# A minibinder against a DUF5615 domain-containing protein from Nostocales, edit by edit

Target, a DUF5615 domain-containing protein from Nostocales: MNNLRFLADVHISPLTVAALKLKGYDILQSTDLLPNTAADVDILGLARVEGRIIITQDLNFLMLITMNLI

Starting minibinder, the first reference: SPPDERFTRETVEEFFEELADDPSLTPEEIVERAEDFREWAREGAEELGADEVLDIALGAAIAVLEEHDEPNSPKGAVILALALYAVAELLAQ

Predicted structure:
Amino acid sequence: MNNLRFLADVHISPLTVAALKLKGYDILQSTDLLPNTAADVDILGLARVEGRIIITQDLNFLMLITMNLI
Amino acid sequence: SPPDERFTRETVEEFFEELADDPSLTPEEIVERAEDFREWAREGAEELGADEVLDIALGAAIAVLEEHDEPNSPKGAVILALALYAVAELLAQ
């Protein structure tokens, strides 16, 4: 499972992204691929296309992820 | 409320096993479990440090998913997202 791929939402600290990169994870921030004004549903759609697991600290976004995967 | 047990690889695996084994969990219940896990991880980081808590959380989630043969499933993605939701703030020092 060392091939996990992540997508951090716009609000995740660059320090968190950097720490995960140093541990060897394939991680992008959503603003690498989408405008910083992108809706949560568009970020979720991008994650699905890319096969990436979303990182968020927003409970509403976590709820959206859960509702769309379960 | 957070689990009563110490934050260890074994107890965290048990937490994720419960999520993996329960097909009846609603999104609201999963969010509640994610909040409980985040508080537990925060308490664990006070003792173990953020880096060890991250390693335990991700390692435990991955191990549980591999045991259930679901590493790339939708449920697997939710469990991994929950683990990262809980520990992402600890890395933002």

Everything said here about structure and binding comes from computational prediction, and none of it has been measured in a laboratory.

## Round 1: A92D

This edit replaced the binder's A92, near the end of helix 4, with aspartate. The edited design underperformed the reference in silico, so the reference stayed as it was. A92 had only grazed the target's S13 and T16, and D92 kept no more than a light touch on T16. The backbone of the binder's A88 picked up a hydrogen bond to the target's Q57, but I62, E66 and P71 of the binder all lost their packing against the target's M1. A likely reason is that a charged side chain gained no partner here to repay the cost of burying it near the interface.

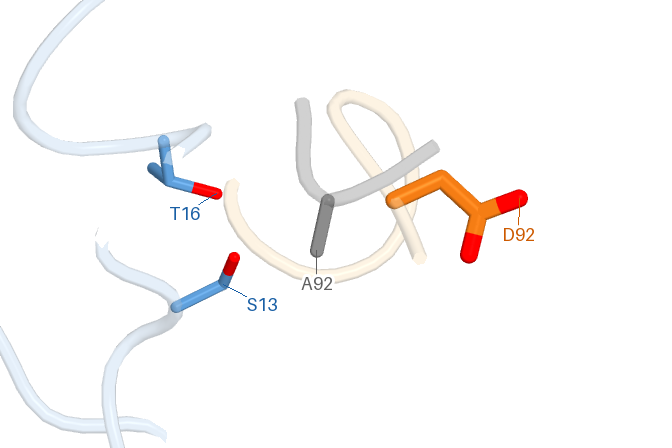
Close-up of A92D, with the old side chain in gray, the new one in orange and the target's S13 and T16 in blue. These views use one predicted model apiece and draw its polar contacts as dashes; the text counts only contacts that most of the models share.

## Round 2: L58K

Here the binder's L58, in helix 3, became lysine. Predicted binding was much weaker, and the reference was kept. L58 had packed against the target's Y25, a greasy side chain against an aromatic ring. The lysine could not be placed with any confidence, so its own contacts can't be read. The loss probably reflects the swap of a hydrophobic side chain for a charged one at a spot that had relied on hydrophobic contact.

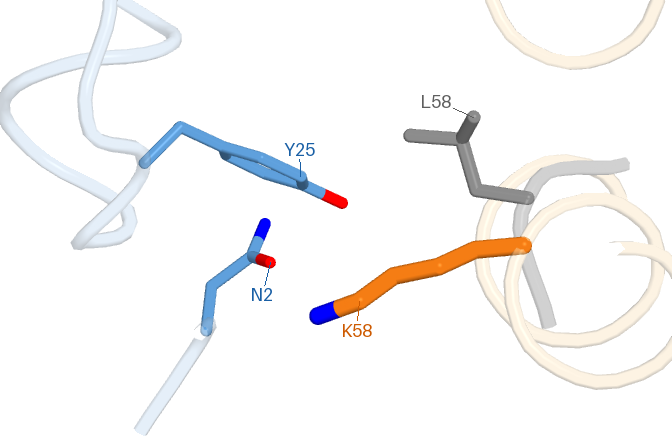
Close-up of L58K, with the target's N2 and Y25.

## Round 3: I62T

One turn further along helix 3, the binder's I62 was changed to threonine. This version outperformed the reference in silico and became the new reference, so T62 is carried forward. I62 had packed against the target's M1 and L4, while T62 only brushed L4. Elsewhere, the binder's I30 lost its contact with the target's I70, and P71 lost its contact with M1. On paper that is a smaller interface, so the contacts don't explain the gain. One possibility is that this position is exposed enough for a smaller, more polar side chain to suit it better than isoleucine.

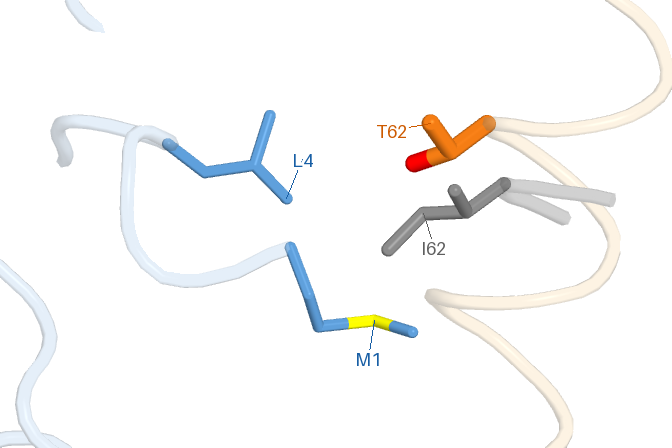
Close-up of I62T, with the target's M1 and L4.

## Round 4: A81V

The edit put valine in place of the binder's A81, in the middle of helix 4. Predicted binding fell a long way, and the reference did not change. A81 had made only a faint contact with the target's L62, and the position of V81 was too uncertain to interpret. Valine is hydrophobic like alanine but bulkier, so a shortage of space is a reasonable guess.

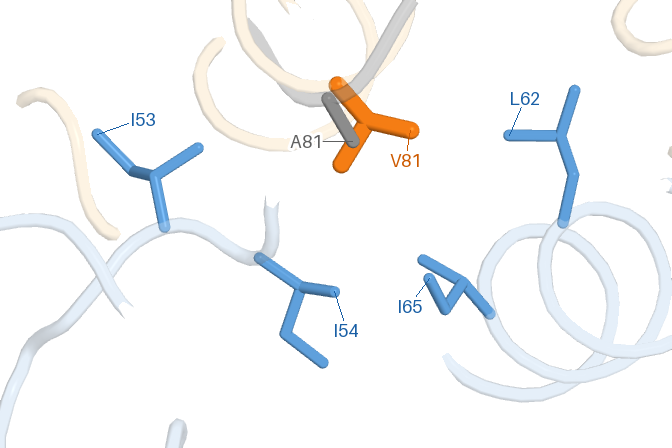
Close-up of A81V, with the target's I53, I54, L62 and I65.

## Round 5: L54K

In this round the binder's L54, in helix 3, was replaced by lysine. The edited design fell far behind the reference in silico and was not carried forward. L54 had packed against the target's L20 and the carbon chain of K23; the model gave no dependable placement for K54. The likely problem is charge: the new lysine arrives beside the target's own K23, and like charges repel. It also gives up the hydrophobic match with L20.

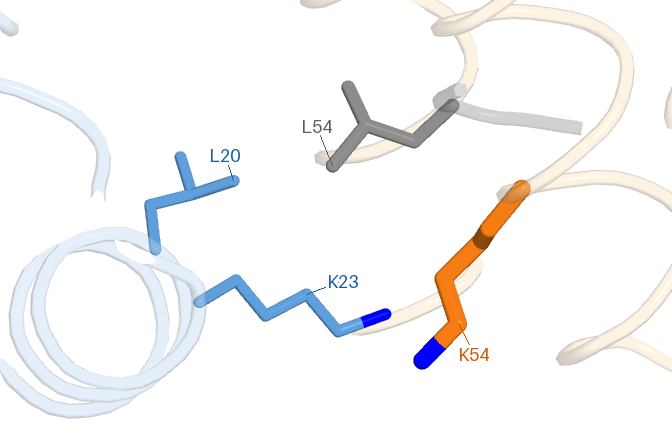
Close-up of L54K, with the target's L20 and K23.

## Round 6: A81E

Position 81 came up again, this time with glutamate in place of the binder's alanine. Predicted binding was much weaker than the reference's, which remained in place. The contacts alone would suggest otherwise. Where A81 had hardly met L62, E81 was modelled in a salt bridge with the target's R48, packed against I53, I54 and I65, and hydrogen-bonded to the backbone of I54. The one listed loss was the packing of the binder's V78 on the target's T66. Both valine and glutamate are larger than alanine, and both fared badly, so limited room remains a plausible reading. The new polar contacts evidently did not make up for it in the prediction.

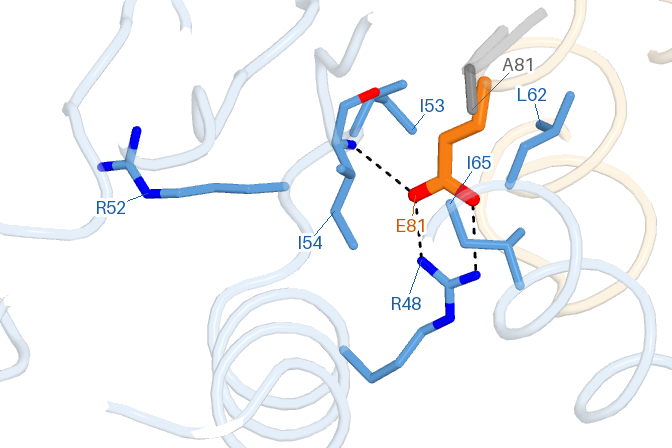
Close-up of A81E, with the target's R48, R52, I53, I54, L62 and I65.

## Round 7: L80I

The binder's L80, also in helix 4, was changed to isoleucine. The result underperformed the reference in silico, and leucine stayed. Both side chains packed against the target's L4 and I53, so the direct contacts look the same. The only recorded loss was again V78 against T66. Leucine and isoleucine have the same size and greasiness but branch differently, which suggests that shape matters at this position.

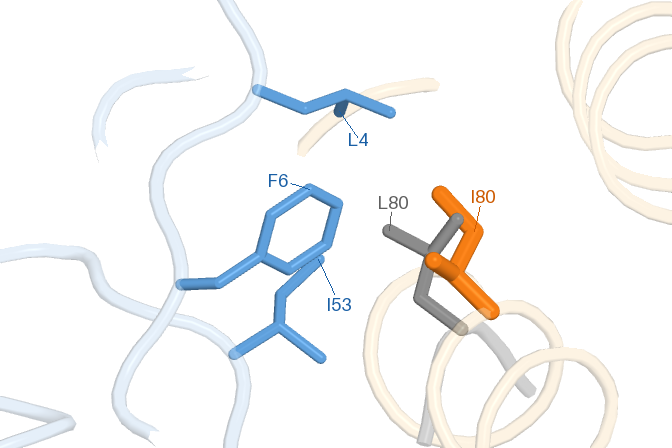
Close-up of L80I, with the target's L4, F6 and I53.

## Round 8: L84V

One helical turn later, the binder's L84 became valine. Predicted binding was far weaker, so the reference kept its leucine. V84 still packed against the target's F6 and I55, as L84 had. The losses lay elsewhere: L54 came off L20, the backbone of A88 lost its hydrogen bond to T16, and L91 no longer packed against A19. Valine is smaller than leucine, so it probably fills the space beside F6 and I55 less well, and the neighboring contacts may have loosened as a result.

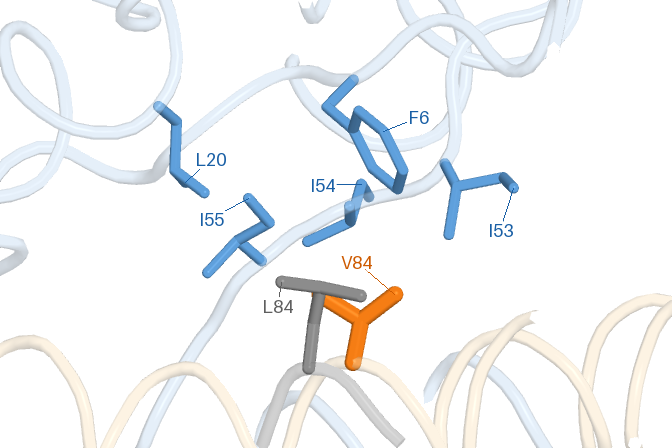
Close-up of L84V, with the target's F6, L20, I53, I54 and I55.

## Round 9: V78I

This edit enlarged the binder's V78, in helix 4, to isoleucine. The edited version did much worse than the reference in silico and was dropped. V78 had packed against the target's T66; I78 kept that contact and added L69 and I70. More hydrophobic contact would normally be welcome, so the contact list does not account for the drop. The extra bulk may have cost something that the list does not show.

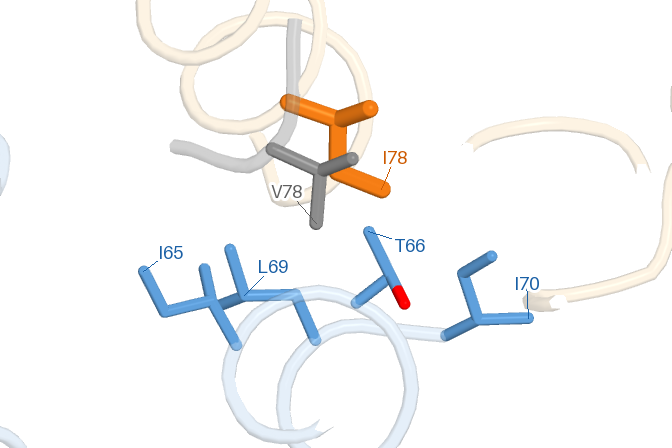
Close-up of V78I, with the target's I65, T66, L69 and I70.

## Round 10: E89P

Near the end of helix 4, the binder's E89 was replaced by proline. Predicted binding was stronger than the reference's, and P89 joined T62 in the new reference. E89 had only skimmed the target's Q57, whereas P89 packed against it. Q57 also gained hydrogen bonds from the binder's R38 and from the backbone of Y85, while A88 stopped packing on it. Proline often disrupts helices, so this is not a swap to copy blindly. Here, a compact, uncharged side chain seems to suit the surface around Q57 better than glutamate.

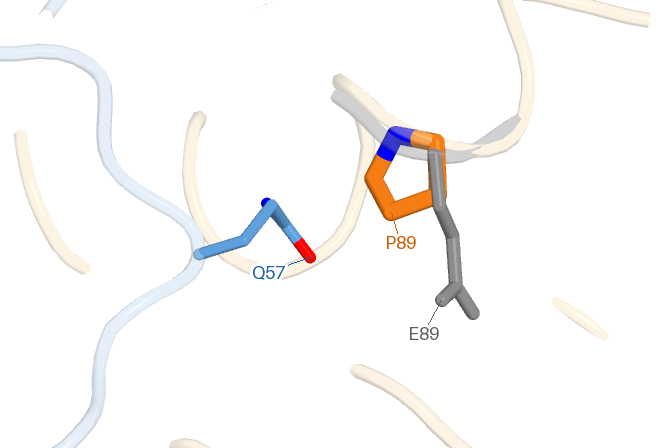
Close-up of E89P, with the target's Q57.

## Round 11: L82R

The binder's L82, in helix 4, was changed to arginine. The design ranked far below the reference in silico, which therefore stood. L82 had made only a marginal contact with the target's L62, and R82 had no reliable modelled position. With so little interface at stake, the damage may lie within the binder itself: a leucine that hardly meets the target could be helping to hold the helices together, a role that a large charged side chain would fill poorly.

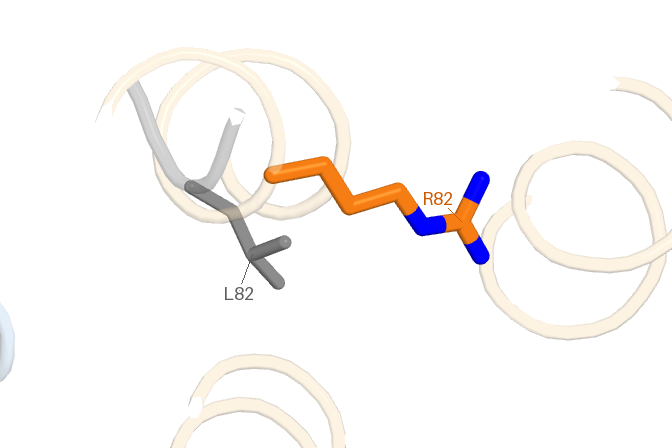
Close-up of L82R, with no target residue close enough to be drawn.

## Round 12: V31F

In helix 2, the binder's V31 became phenylalanine. Predicted binding was much weaker, and valine was retained. Both side chains packed against the target's M63. Around them, however, E28 lost its own contact with M63, and the hydrogen bonds to Q57 from R38 and the backbone of Y85 disappeared. Phenylalanine is much larger than valine, and it may have needed more room than this part of the interface offers.

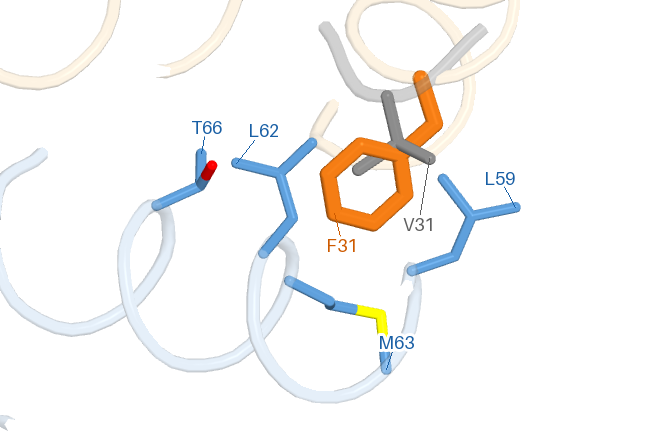
Close-up of V31F, with the target's L59, L62, M63 and T66.

## Round 13: L80F

Position 80 was tested once more, with phenylalanine replacing the binder's leucine. The edited design underperformed by a wide margin in silico, leaving the reference unchanged. F80 kept the contacts with the target's L4 and I53 and added one with F6. Even so, the broader contact did not bring stronger predicted binding. Together with the isoleucine result, this suggests a site that is selective about the shape of a hydrophobic side chain as well as its greasiness.

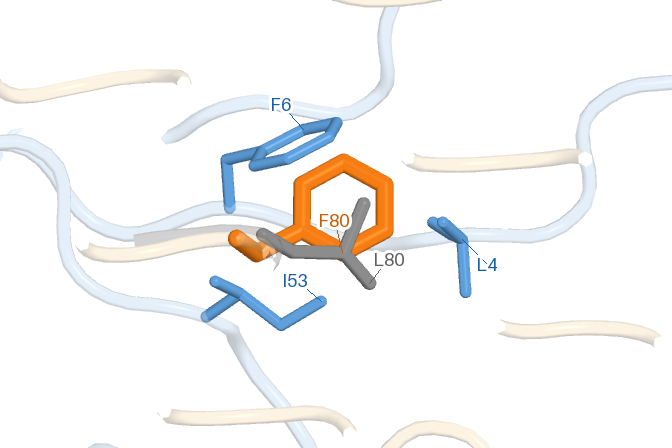
Close-up of L80F, with the target's L4, F6 and I53.

## Round 14: L90E

This time glutamate replaced the binder's L90, in helix 4. Predicted binding dropped sharply, and the edit was not kept. L90 had no lasting contact with the target, and E90 could not be positioned with confidence. The interface therefore offers no direct explanation. As with L82, the leucine may be supporting the binder's own fold, where a negative charge would be unwelcome.

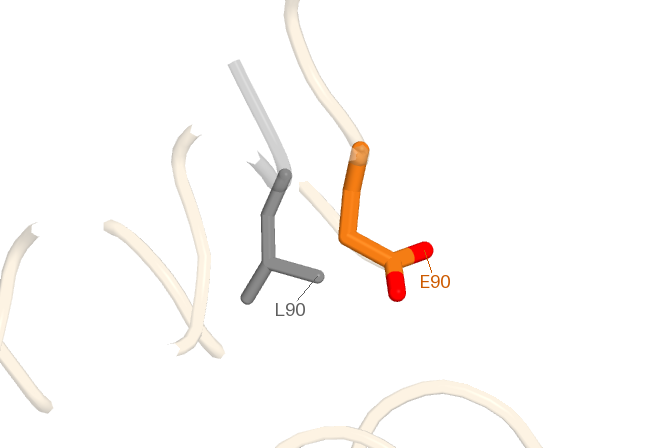
Close-up of L90E, with no target residue close enough to be drawn.

## Round 15: P74M

The binder's P74, at the start of helix 4, was swapped for methionine. The new version was weaker than the reference in predicted binding, so proline stayed. P74 and M74 both packed against the target's L69, and no other contact change was recorded. The contacts leave the result unexplained, though methionine's greater flexibility may carry a cost that proline avoids.

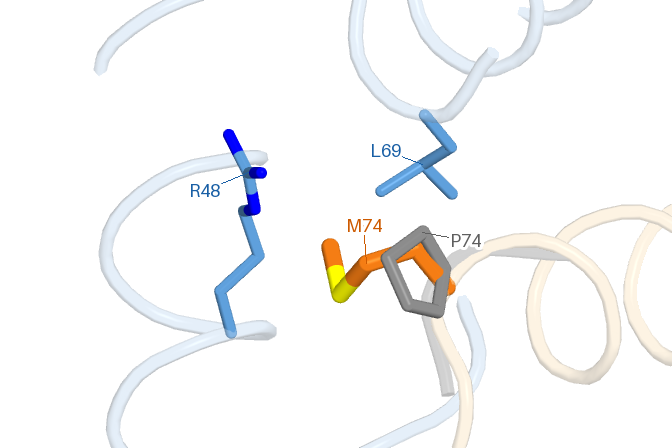
Close-up of P74M, with the target's R48 and L69.

## Round 16: A88S

In helix 4, the binder's A88 was changed to serine. It underperformed the reference in silico, and alanine was kept. The backbone hydrogen bond from position 88 to the target's T16 survived, and S88 added a hydrogen bond to Q57. That extra bond did not translate into stronger predicted binding. Possibly the cost of burying a polar hydroxyl group outweighed what the new bond returned.

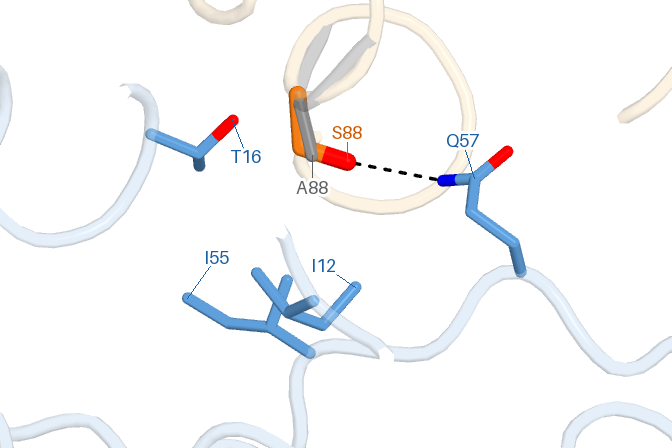
Close-up of A88S, with the target's I12, T16, I55 and Q57.

## Round 17: P71L

The binder's P71, in the loop before helix 4, became leucine. This design outperformed the reference by a large margin in silico and replaced it, with L71 added to T62 and P89. P71 had no stable contact with the target by this stage, and L71 made only a light one with L4. Elsewhere, V31 gained packing against L59, but E28 lost M63, and the hydrogen bonds to Q57 from R38 and the backbone of Y85 went away. Such modest changes don't explain so large a gain. Leucine is more flexible and hydrophobic than proline, which may suit this loop, but that is only a guess.

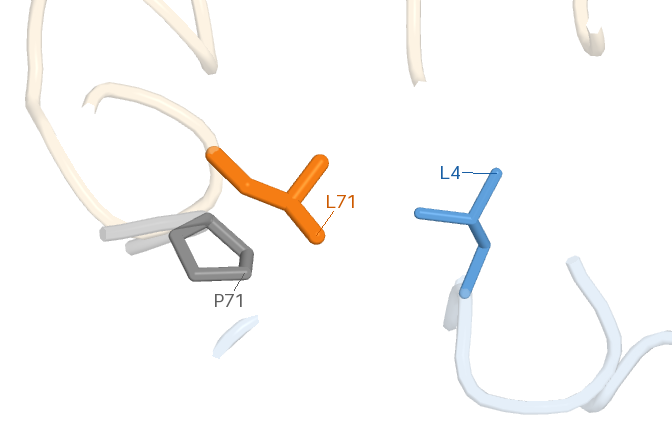
Close-up of P71L, with the target's L4.

## The overall best design

The design from the P71L round is the best of the series. It carries I62T, E89P and P71L, and its predicted binding is far stronger than the starting design's.

Final minibinder: SPPDERFTRETVEEFFEELADDPSLTPEEIVERAEDFREWAREGAEELGADEVLDIALGAATAVLEEHDELNSPKGAVILALALYAVAPLLAQ

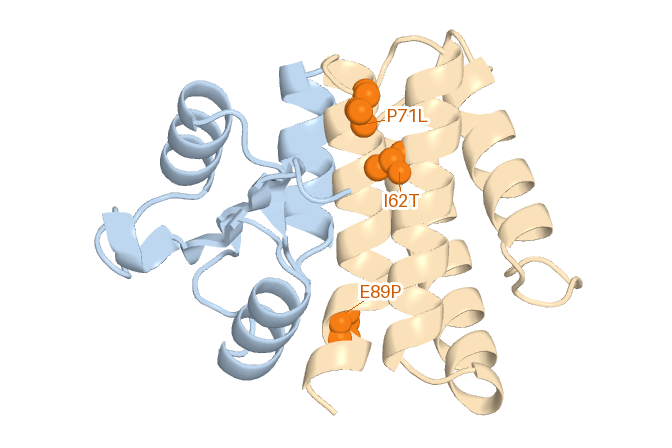
The whole final complex, with the target in pale blue, the binder in pale orange and the side chains that differ from the start as orange spheres.

## What this target wants from a binder

The predictions favor a mostly hydrophobic interface built around helix 4. Leucine did best at binder position 80, against the target's L4 and I53, where isoleucine was weaker and phenylalanine much weaker. Leucine was also favored over valine at 84, against F6 and I55. Valine was preferred to isoleucine at 78, near T66, L69 and I70, and to phenylalanine at 31, near L59 and M63. At these positions, adding contact was no guarantee of stronger predicted binding.

On helix 3, the predictions favor leucine at 54 and 58, facing L20, K23 and Y25, and they count strongly against lysine at either. D55 offers the target's K23 a salt bridge in the final model, which makes it sensible to keep, although it was never tested.

Small side chains are favored at 81 and 88: valine and glutamate were both much weaker than alanine at 81, and serine was weaker at 88. Proline was preferred to methionine at 74, beside L69, and to glutamate at 89, beside Q57.

Around the target's L4, threonine at 62 and leucine at 71 were favored, though the contacts explain neither gain well. Finally, avoid putting charge at 82 or 90. These leucines hardly meet the target, yet replacing them with arginine and glutamate, respectively, was predicted to be very costly.